Designing a minibinder for a DUF4376 domain-containing protein

The starting design is a 63-residue helical minibinder that lays its first two helices against the target, a DUF4376 domain-containing protein from Devosiaceae.

Target: MAEDWSKVAQEVEAALASIGDVSQPNGYPATIRRVVPGTPDPSTPWIPTEPTITYTPVIALQSDKELRDINGTLIGMTKRTVTISGAAGIAPTDDDTILLGEALTFADAADDATHAWEEIQAVRALSPAGIAVLYDLDLAL

Starting design: MSEEEELEILAFLLRSLKKLPKDGKKPLIYMISDAARDGSPDSWEDALEFVEEHKVIKEEEND

In silico complex, binder last:
């Protein structure tokens, strides 16, 4: 492949930024929250260490999709999907949570608990040649 | 449609984002996301047609 997929991912990030300041709930800003397990002490490896929590601000594009049964009939429910660039600075997983509407670079435990963190039910990466250009995040209903 | 053809279309669509007006970027991203999830050749063709229509409009504005 002659394509520079890393540059393509950066162009996606720039496109999301240029759509820009859409009002809630449709977009930027957002934050991906990750709980990183602690590294056990080699001298006491059976004792778990405290995890750390990271907050990664991202530019997100939200979309609602209406759900259908196997016959194609609308069932009155929507699935929320969020798109971020592969160049967003984080590769999200279904163990992460997302906050739509705020770009947090830091939160203490009290602020963390007051935010409406949403579970990520599935992540689909569009990764030509192993380089992610887009991630689609399916949120809870 | 072959995997190689899908990648060529994907690259073209994503690189076209910078050539579109701002109000064309959001719909194109949605179309690419939908096409990638659906995998249908029709979905990819719809995105290609969208770009061709909007590229022509943008080029006329540069005259």
């Amino acid at each position: 492949m002659a394509e520079d997929w890393s540059k393509v991912a950066q162009e996606v990030e720039a496109a999301l930024a240029s759509i820009g300041d859409v009002s809630q709930p449709n977009g930027y800003p957002a934050t991906i929250r990750r709980v990183v397990p602690g590294t056990p002490d080699p001298s006491t490896p059976w004792i778990p260490t405290e995890p750390t929590i990271t907050y990664t601000p991202v530019i997100a594009l939200q979309s609602d999709k209406e759900l259908r049964d196997i016959n194609g009939t609308l069932i009155g429910m929507t699935k929320r999907t969020v798109t971020i660039s592969g160049a967003a600075g984080i590769a999200p997983t279904d163990d992460d949570t997302i906050l739509l509407g705020e770009a947090l670079t830091f939160a203490d435990a009290a602020d963390d608990a007051t935010h409406a963190w949403e579970e990520i039910q599935a992540v689909r990466a569009l990764s030509p040649a192993g380089i992610a250009v887009l991630y689609d995040l399916d949120l809870a209903l | 449609m072959s995997e190689e053809e899908e990648l060529e279309i994907l690259a073209f669509l994503l690189r076209s984002l910078k050539k579109l007006p701002k109000d064309g970027k959001k719909p194109l991203i949605y179309m690419i996301s939908d096409a990638a999830r659906d995998g249908s050749p029709d979905s990819w063709e719809d995105a290609l047609e969208f770009v061709e229509e909007h590229k022509v409009i943008k080029e006329e504005e540069n005259d």

On the binder's first helix, L7, L10, A11 and L14 cover a nonpolar patch around target W5, V8, V12, L126, P128 and V133, while R15 and K18 reach target E3 and E11. On the second, I29 rests against target L16 and L61, and S33, D34 and R37 meet target D136, K65 and D138, respectively. All structures and binding effects here are model predictions, not experimental findings. Each trial starts from the best design so far, called the parent sequence.

1. What follows from L to F at position 17, S to A at 33, A to G at 36 and R to V at 37? The result is a poorer predicted binder, and the parent sequence stays. The binder gives up a hydrogen bond to target D136 and a salt bridge to target D138, and it shifts, pulling its L10 off target W5, L126 and P128. Nonpolar side chains probably suit the acidic patch poorly, though any of the substitutions could contribute.

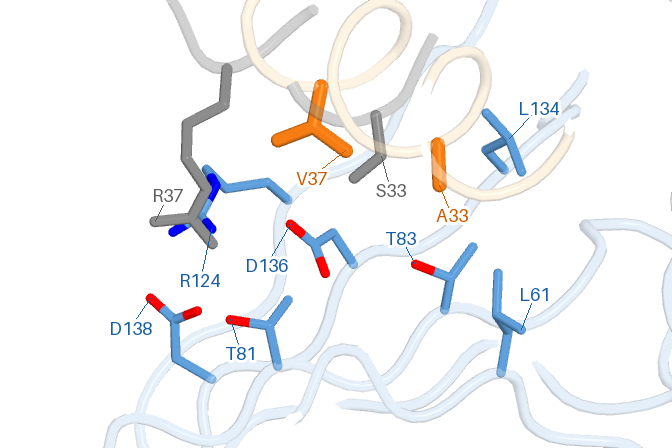
R to V at position 37 and S to A at 33 near target T83, R124, D136 and D138, with old side chains gray, new ones orange and target residues blue. Dashes in these pictures mark polar contacts in a single prediction; the description keeps to bonds found in a majority of the models.

2. Does it matter if two basic residues trade identities, R to K at position 15 and K to R at 18? Predicted binding is essentially unchanged, so neither is kept. Binder K15 still pairs with target E3, though no longer with E11, and binder R18 retains the bridge to target E11. Either basic side chain seems adequate here.

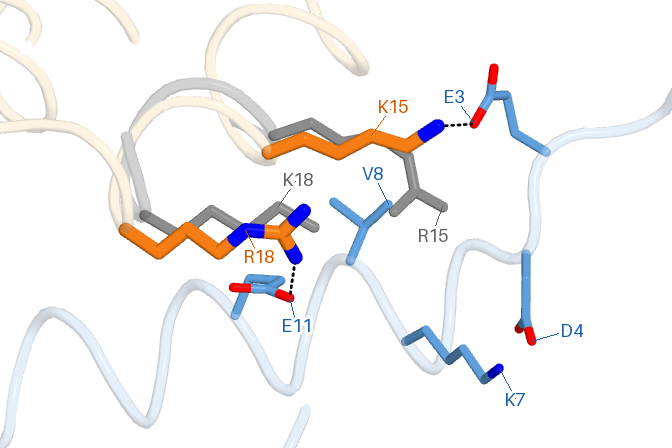
R to K at position 15 and K to R at 18, beside target E3, V8 and E11.

3. How does the second helix respond to Y to L at position 30 and S to R at 33? The pair is predicted to strengthen binding and enters the parent sequence. Binder L30 still touches target L61 and S63, and the hydrogen bond to the target Q62 backbone now comes from binder K26. Binder R33, longer than serine and positively charged, hydrogen bonds to target T81 and forms a salt bridge with target D136. That is a plausible source of the gain, but the substitutions are not tested apart.

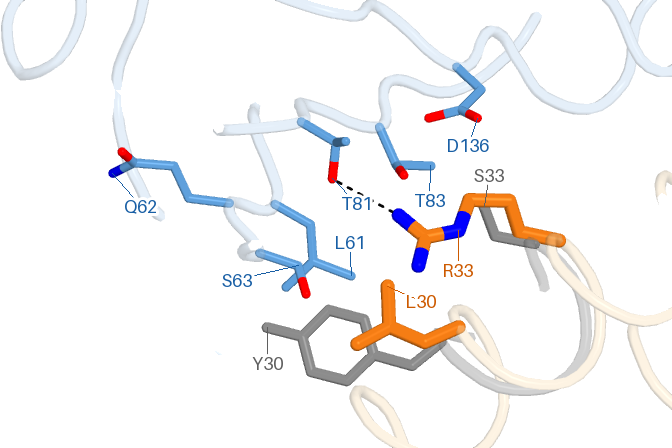
Y to L at position 30 and S to R at 33, with target L61, S63, T81 and D136.

4. What about L to M at position 7, K to A at 26, I to V at 29 and A to V at 36? This is a large predicted loss, and the set is dropped. No reliable placement emerges, so only the old contacts offer clues. Shortening binder K26 and I29 may uncover target L61, while valine adds bulk opposite target L126.

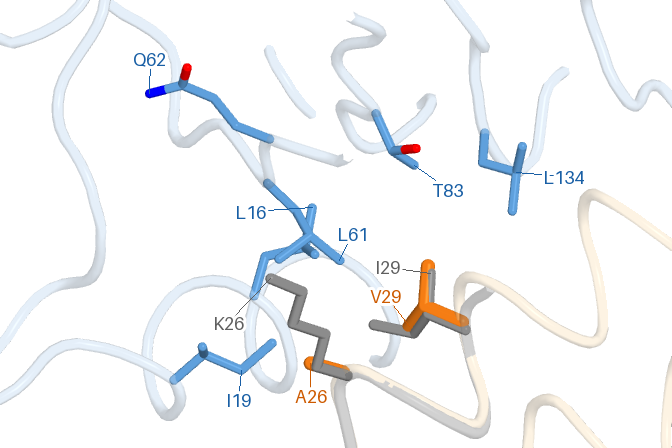
I to V at position 29 and K to A at 26, near target L16, I19, L61 and Q62.

5. Where do L to N at position 10, R to K at 15, L to A at 17 and R to K at 37 lead? They give a far poorer predicted binder, which cannot be docked with confidence and is discarded. Binder L10 had covered target W5, L126 and P128, and binder L17 had met target V12 and A15. Losing these leucines seems costlier than exchanging basic residues.

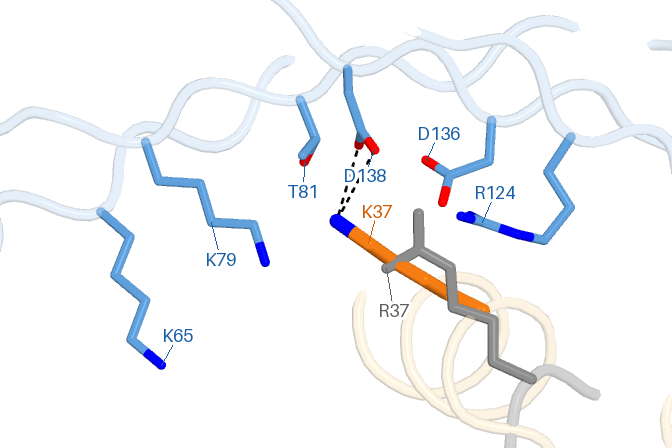
R to K at position 37, among target K65, R124, D136 and D138.

6. How does the first helix take L to F at position 7 with A to V at 11? The pair is predicted to weaken binding sharply and is not kept. The bound arrangement becomes uncertain. Both original side chains lie against target W5, so enlarging them may crowd its ring.

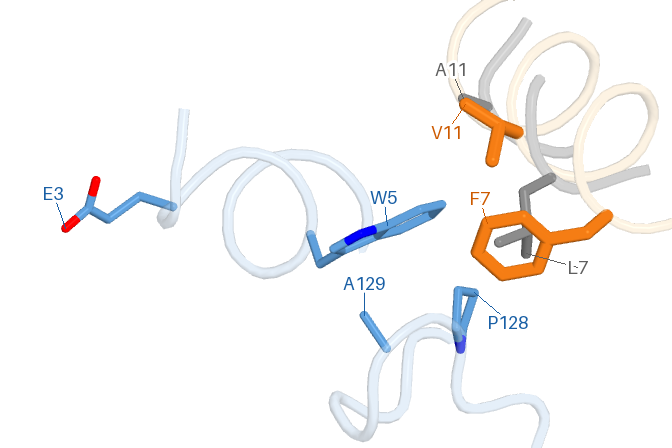
L to F at position 7 and A to V at 11, around target E3, W5 and P128.

7. What comes of L to N at position 7, K to R at 26, I to V at 32 and E to L at 60? There is a predicted gain, and all four carry forward. Binder N7 stays against target W5, and binder R26 preserves the hydrogen bond to the target Q62 backbone. Binder V32 only grazes the target, as isoleucine did, and binder L60 makes no lasting contact. The binder's R33 even loses its salt bridge, so the contacts do not explain the gain.

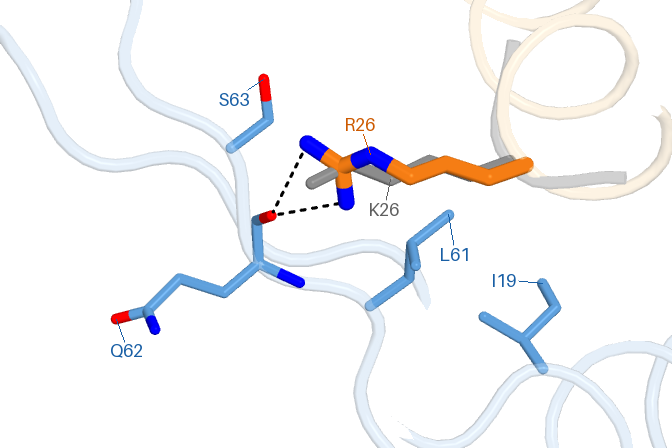
K to R at position 26, beside target I19, L61 and Q62.

8. What is the effect of R to A at position 15, K to E at 18, K to S at 25 and I to T at 29? Predicted binding falls steeply, and the parent sequence stands. No dependable complex is modelled. The substitutions remove the binder's positive partners for target E3 and E11, shorten its reach toward target I19, and bring a hydroxyl to target L16 and L61. Any of these could hurt.

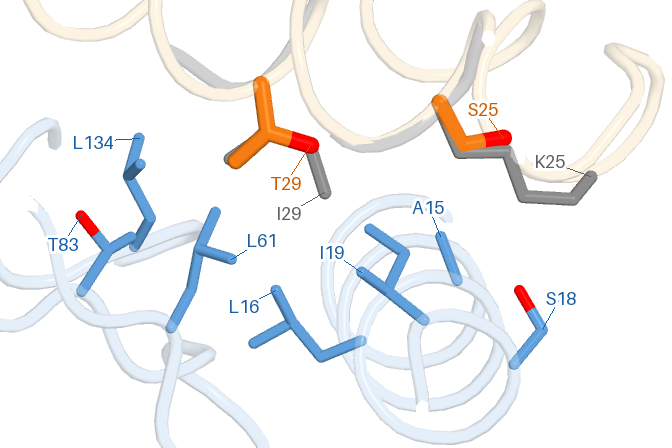
I to T at position 29 and K to S at 25, near target A15, L16, I19 and L61.

9. How does the design fare with L to A at position 13, R to K at 15, R to K at 37 and E to D at 61? It shows no clear predicted change, and none is adopted. Binder positions 13 and 61 lie off the interface, and K15 keeps arginine's contacts. Binder K37 loses the bridges to target D136 and D138, but binder R33 regains its bridge to D136, perhaps compensating. Both lysines are tolerated, which points toward positions 10 and 17 in trial 5.

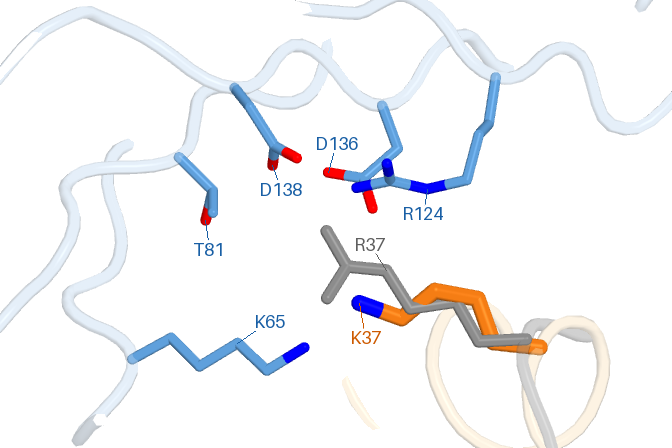
R to K at position 37, with target K65, R124, D136 and D138.

10. What happens with L to Y at position 10, K to N at 22, I to T at 29 and L to N at 30? A large predicted loss follows, so they are set aside. The binder's position is left unresolved. Its I29 and L30 had both rested against target L61, and polar replacements probably cover that leucine badly. Tyrosine may also be too big beside target W5.

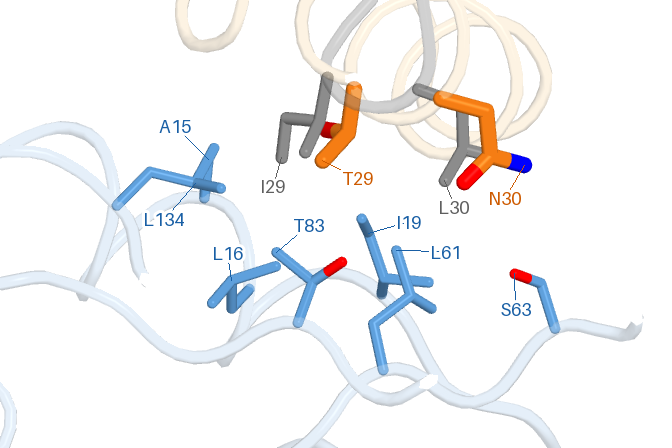
I to T at position 29 and L to N at 30, near target L16, L61 and S63.

11. And N to D at position 7, K to P at 18, I to L at 29 and A to V at 36? This variant is a much poorer predicted binder and goes no further. Binder D7, L29 and V36 keep their predecessors' partners, but P18 loses the salt bridge to target E11, and L30 leaves target S63. Proline also lacks the backbone hydrogen a helix needs, making it a likely contributor.

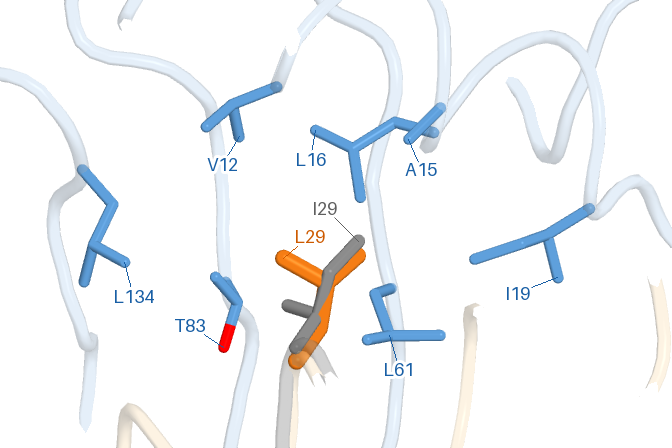
I to L at position 29, facing target L16 and L61.

12. What do A to V at position 11, R to D at 15, L to I at 17 and L to I at 30 do together? They are predicted to weaken binding greatly, and the parent sequence remains. No trustworthy placement is found. Aspartate would put a negative charge where binder R15 paired with target E3, and valine, as in trial 6, may crowd target W5.

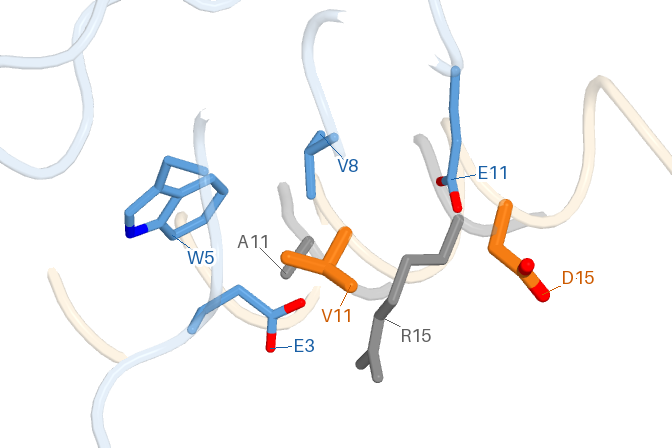
R to D at position 15 and A to V at 11, beside target E3, W5, V8 and E11.

13. How do two ring side chains fare, L to F at position 10 and R to H at 26? They bring a large predicted loss and are dropped. With the docking uncertain, we can only infer that phenylalanine fits poorly among target W5, L126 and P128, or that histidine is too short to reach the target Q62 backbone.

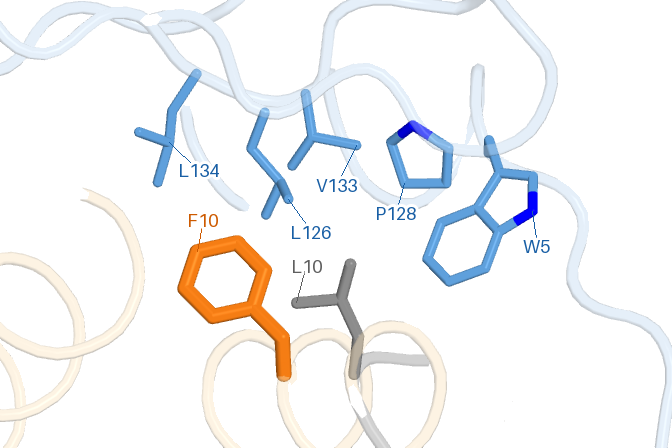
L to F at position 10, among target W5, L126 and P128.

14. What if R to K at position 15 comes with only V to N at 56? Predicted binding holds about level, and the parent sequence is retained. Binder K15 leaves target V8 but keeps the bridge to target E3, and binder position 56 is off the interface. Charge appears to matter more at 15 than which basic residue supplies it.

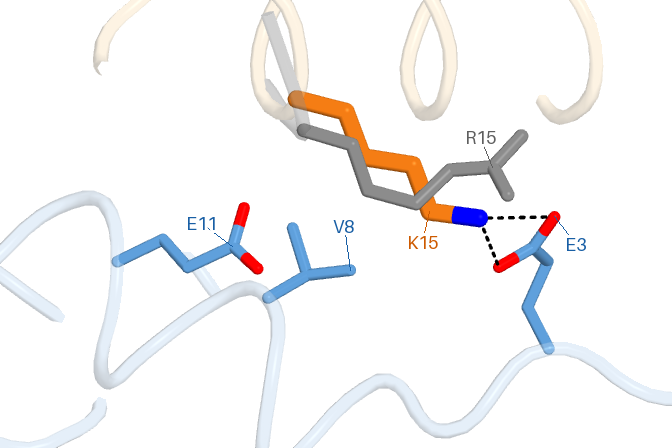
R to K at position 15, near target E3, V8 and E11.

15. What results from N to F at position 7 with A to V at 36? The design is a far poorer predicted binder, and neither is kept. Binder F7 touches target P128 as well as W5, and binder V36 still meets target L126, so the contacts do not explain the loss. Each substitution has appeared in other large losses, but never alone.

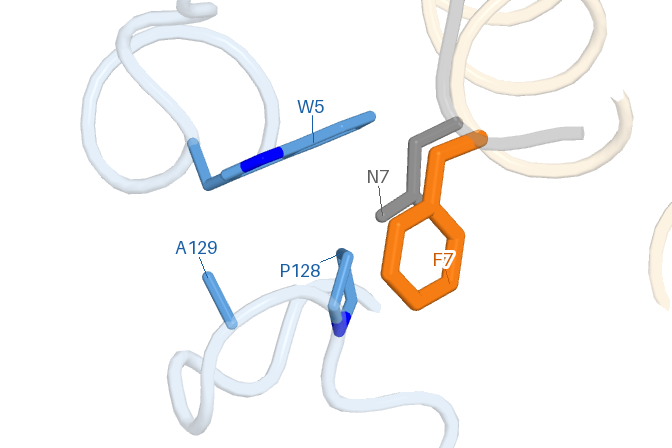
N to F at position 7, beside target W5 and P128.

16. Where do E to R at position 8, L to I at 10, R to K at 15 and D to R at 46 take the design? They yield a better predicted binder, which becomes the parent sequence. Binder I10 holds target W5 and L126 while releasing P128, and binder K15 still bridges to target E3. Neither new arginine has a lasting target contact, though added positive charge may suit this acidic target at longer range. No single substitution can take the credit.

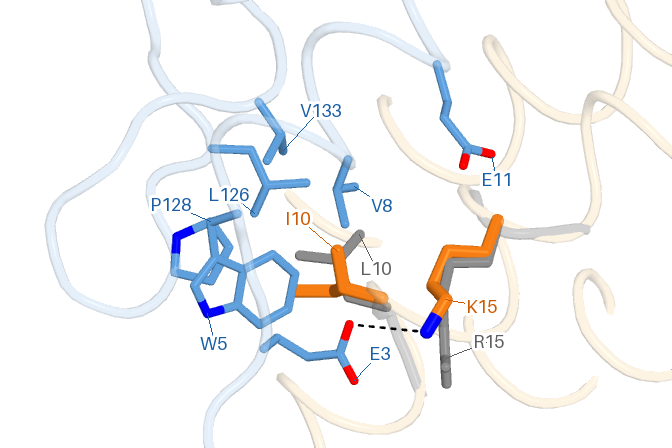
L to I at position 10 and R to K at 15, with target E3, W5, L126 and P128.

17. What should we expect from K to R at position 15, S to L at 16, R to E at 37 and V to N at 56? The predicted effect is about neutral, so nothing carries forward. Binder R15 regains target V8, while binder positions 16 and 56 stay off the interface. Binder E37 trades bridges to target D136 and D138 for one to target K65, and sits near the like charge of D136. This mixed patch apparently offers either charge both attraction and repulsion.

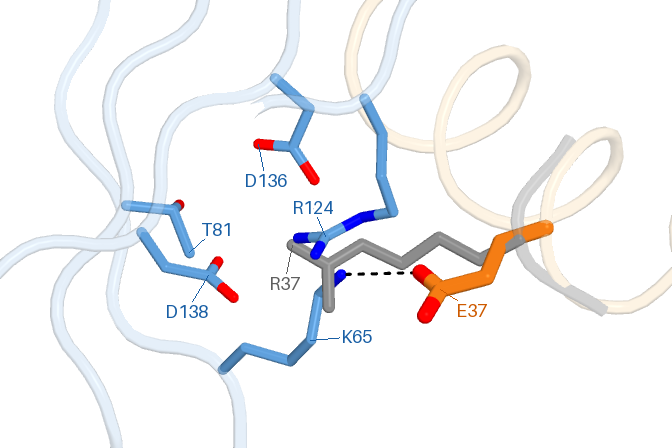
R to E at position 37, among target K65, R124, D136 and D138.

18. What of R to F at position 26, L to N at 30, D to Q at 34 and R to D at 37? The set is predicted to weaken binding and is not adopted. Binder F26 cannot hydrogen bond to the target Q62 backbone, N30 leaves target L61, and I29 slips off target L16. Binder Q34 loses the bridge to target K65, although D37 makes one. Since an acid at 37 was tolerated in trial 17, the other substitutions seem likelier causes.

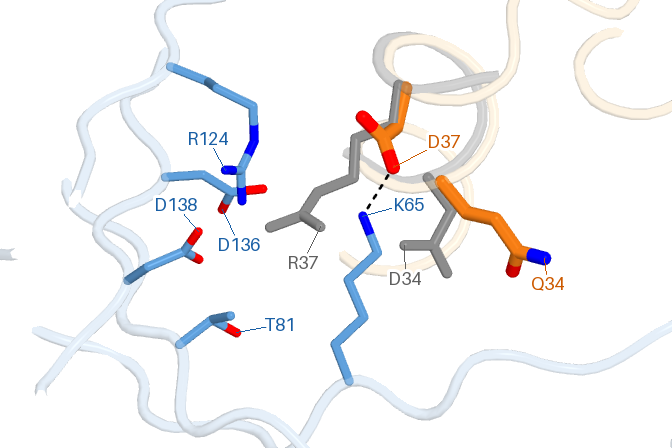
R to D at position 37 and D to Q at 34, near target K65, R124, D136 and D138.

The best design overall comes from trial 16 and combines the substitutions of trials 3, 7 and 16. It is a far better predicted binder than the start, with a confidently modelled interface.

Final design: MSEEEENRIIAFLLKSLKKLPKDGKRPLILMVRDAARDGSPDSWERALEFVEEHKVIKELEND

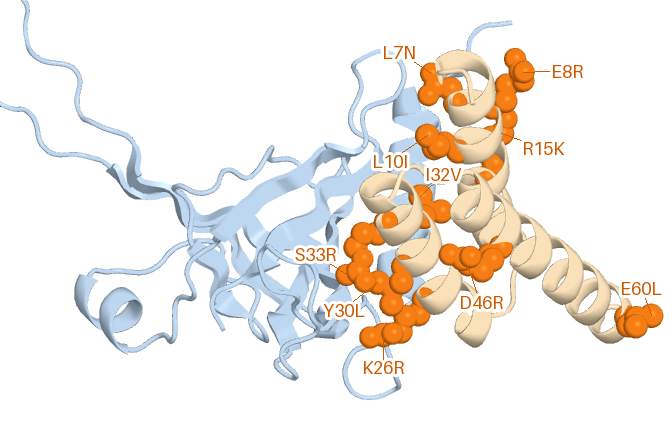
The final complex, with the target pale blue, the binder pale orange and side chains that differ from the start as orange spheres.

What does this target want from a binder? The predictions favor an aliphatic core: leucine or isoleucine at binder position 10 against target W5 and L126, L14 (never varied) and L17 along the target's helix, and I29 and L30 over target L61. Near target W5, they favor asparagine at binder position 7 and alanine at 11, and opposite target L126, alanine at 36.

Around that core, they favor basic residues at binder positions 15 and 18 for target E3 and E11, arginine or lysine at 26 for the target Q62 backbone, arginine at 33 for target T81 and D136, and aspartate at 34 for target K65. Binder position 37 accepts either charge.

Because substitutions come in groups, the warnings are inferences. The predictions favor avoiding, on the binder, aromatic rings at 7, 10 and 26, valine at 11 and 36, polar residues at 10, 29 and 30, acids at 15 and 18, and proline within the first helix.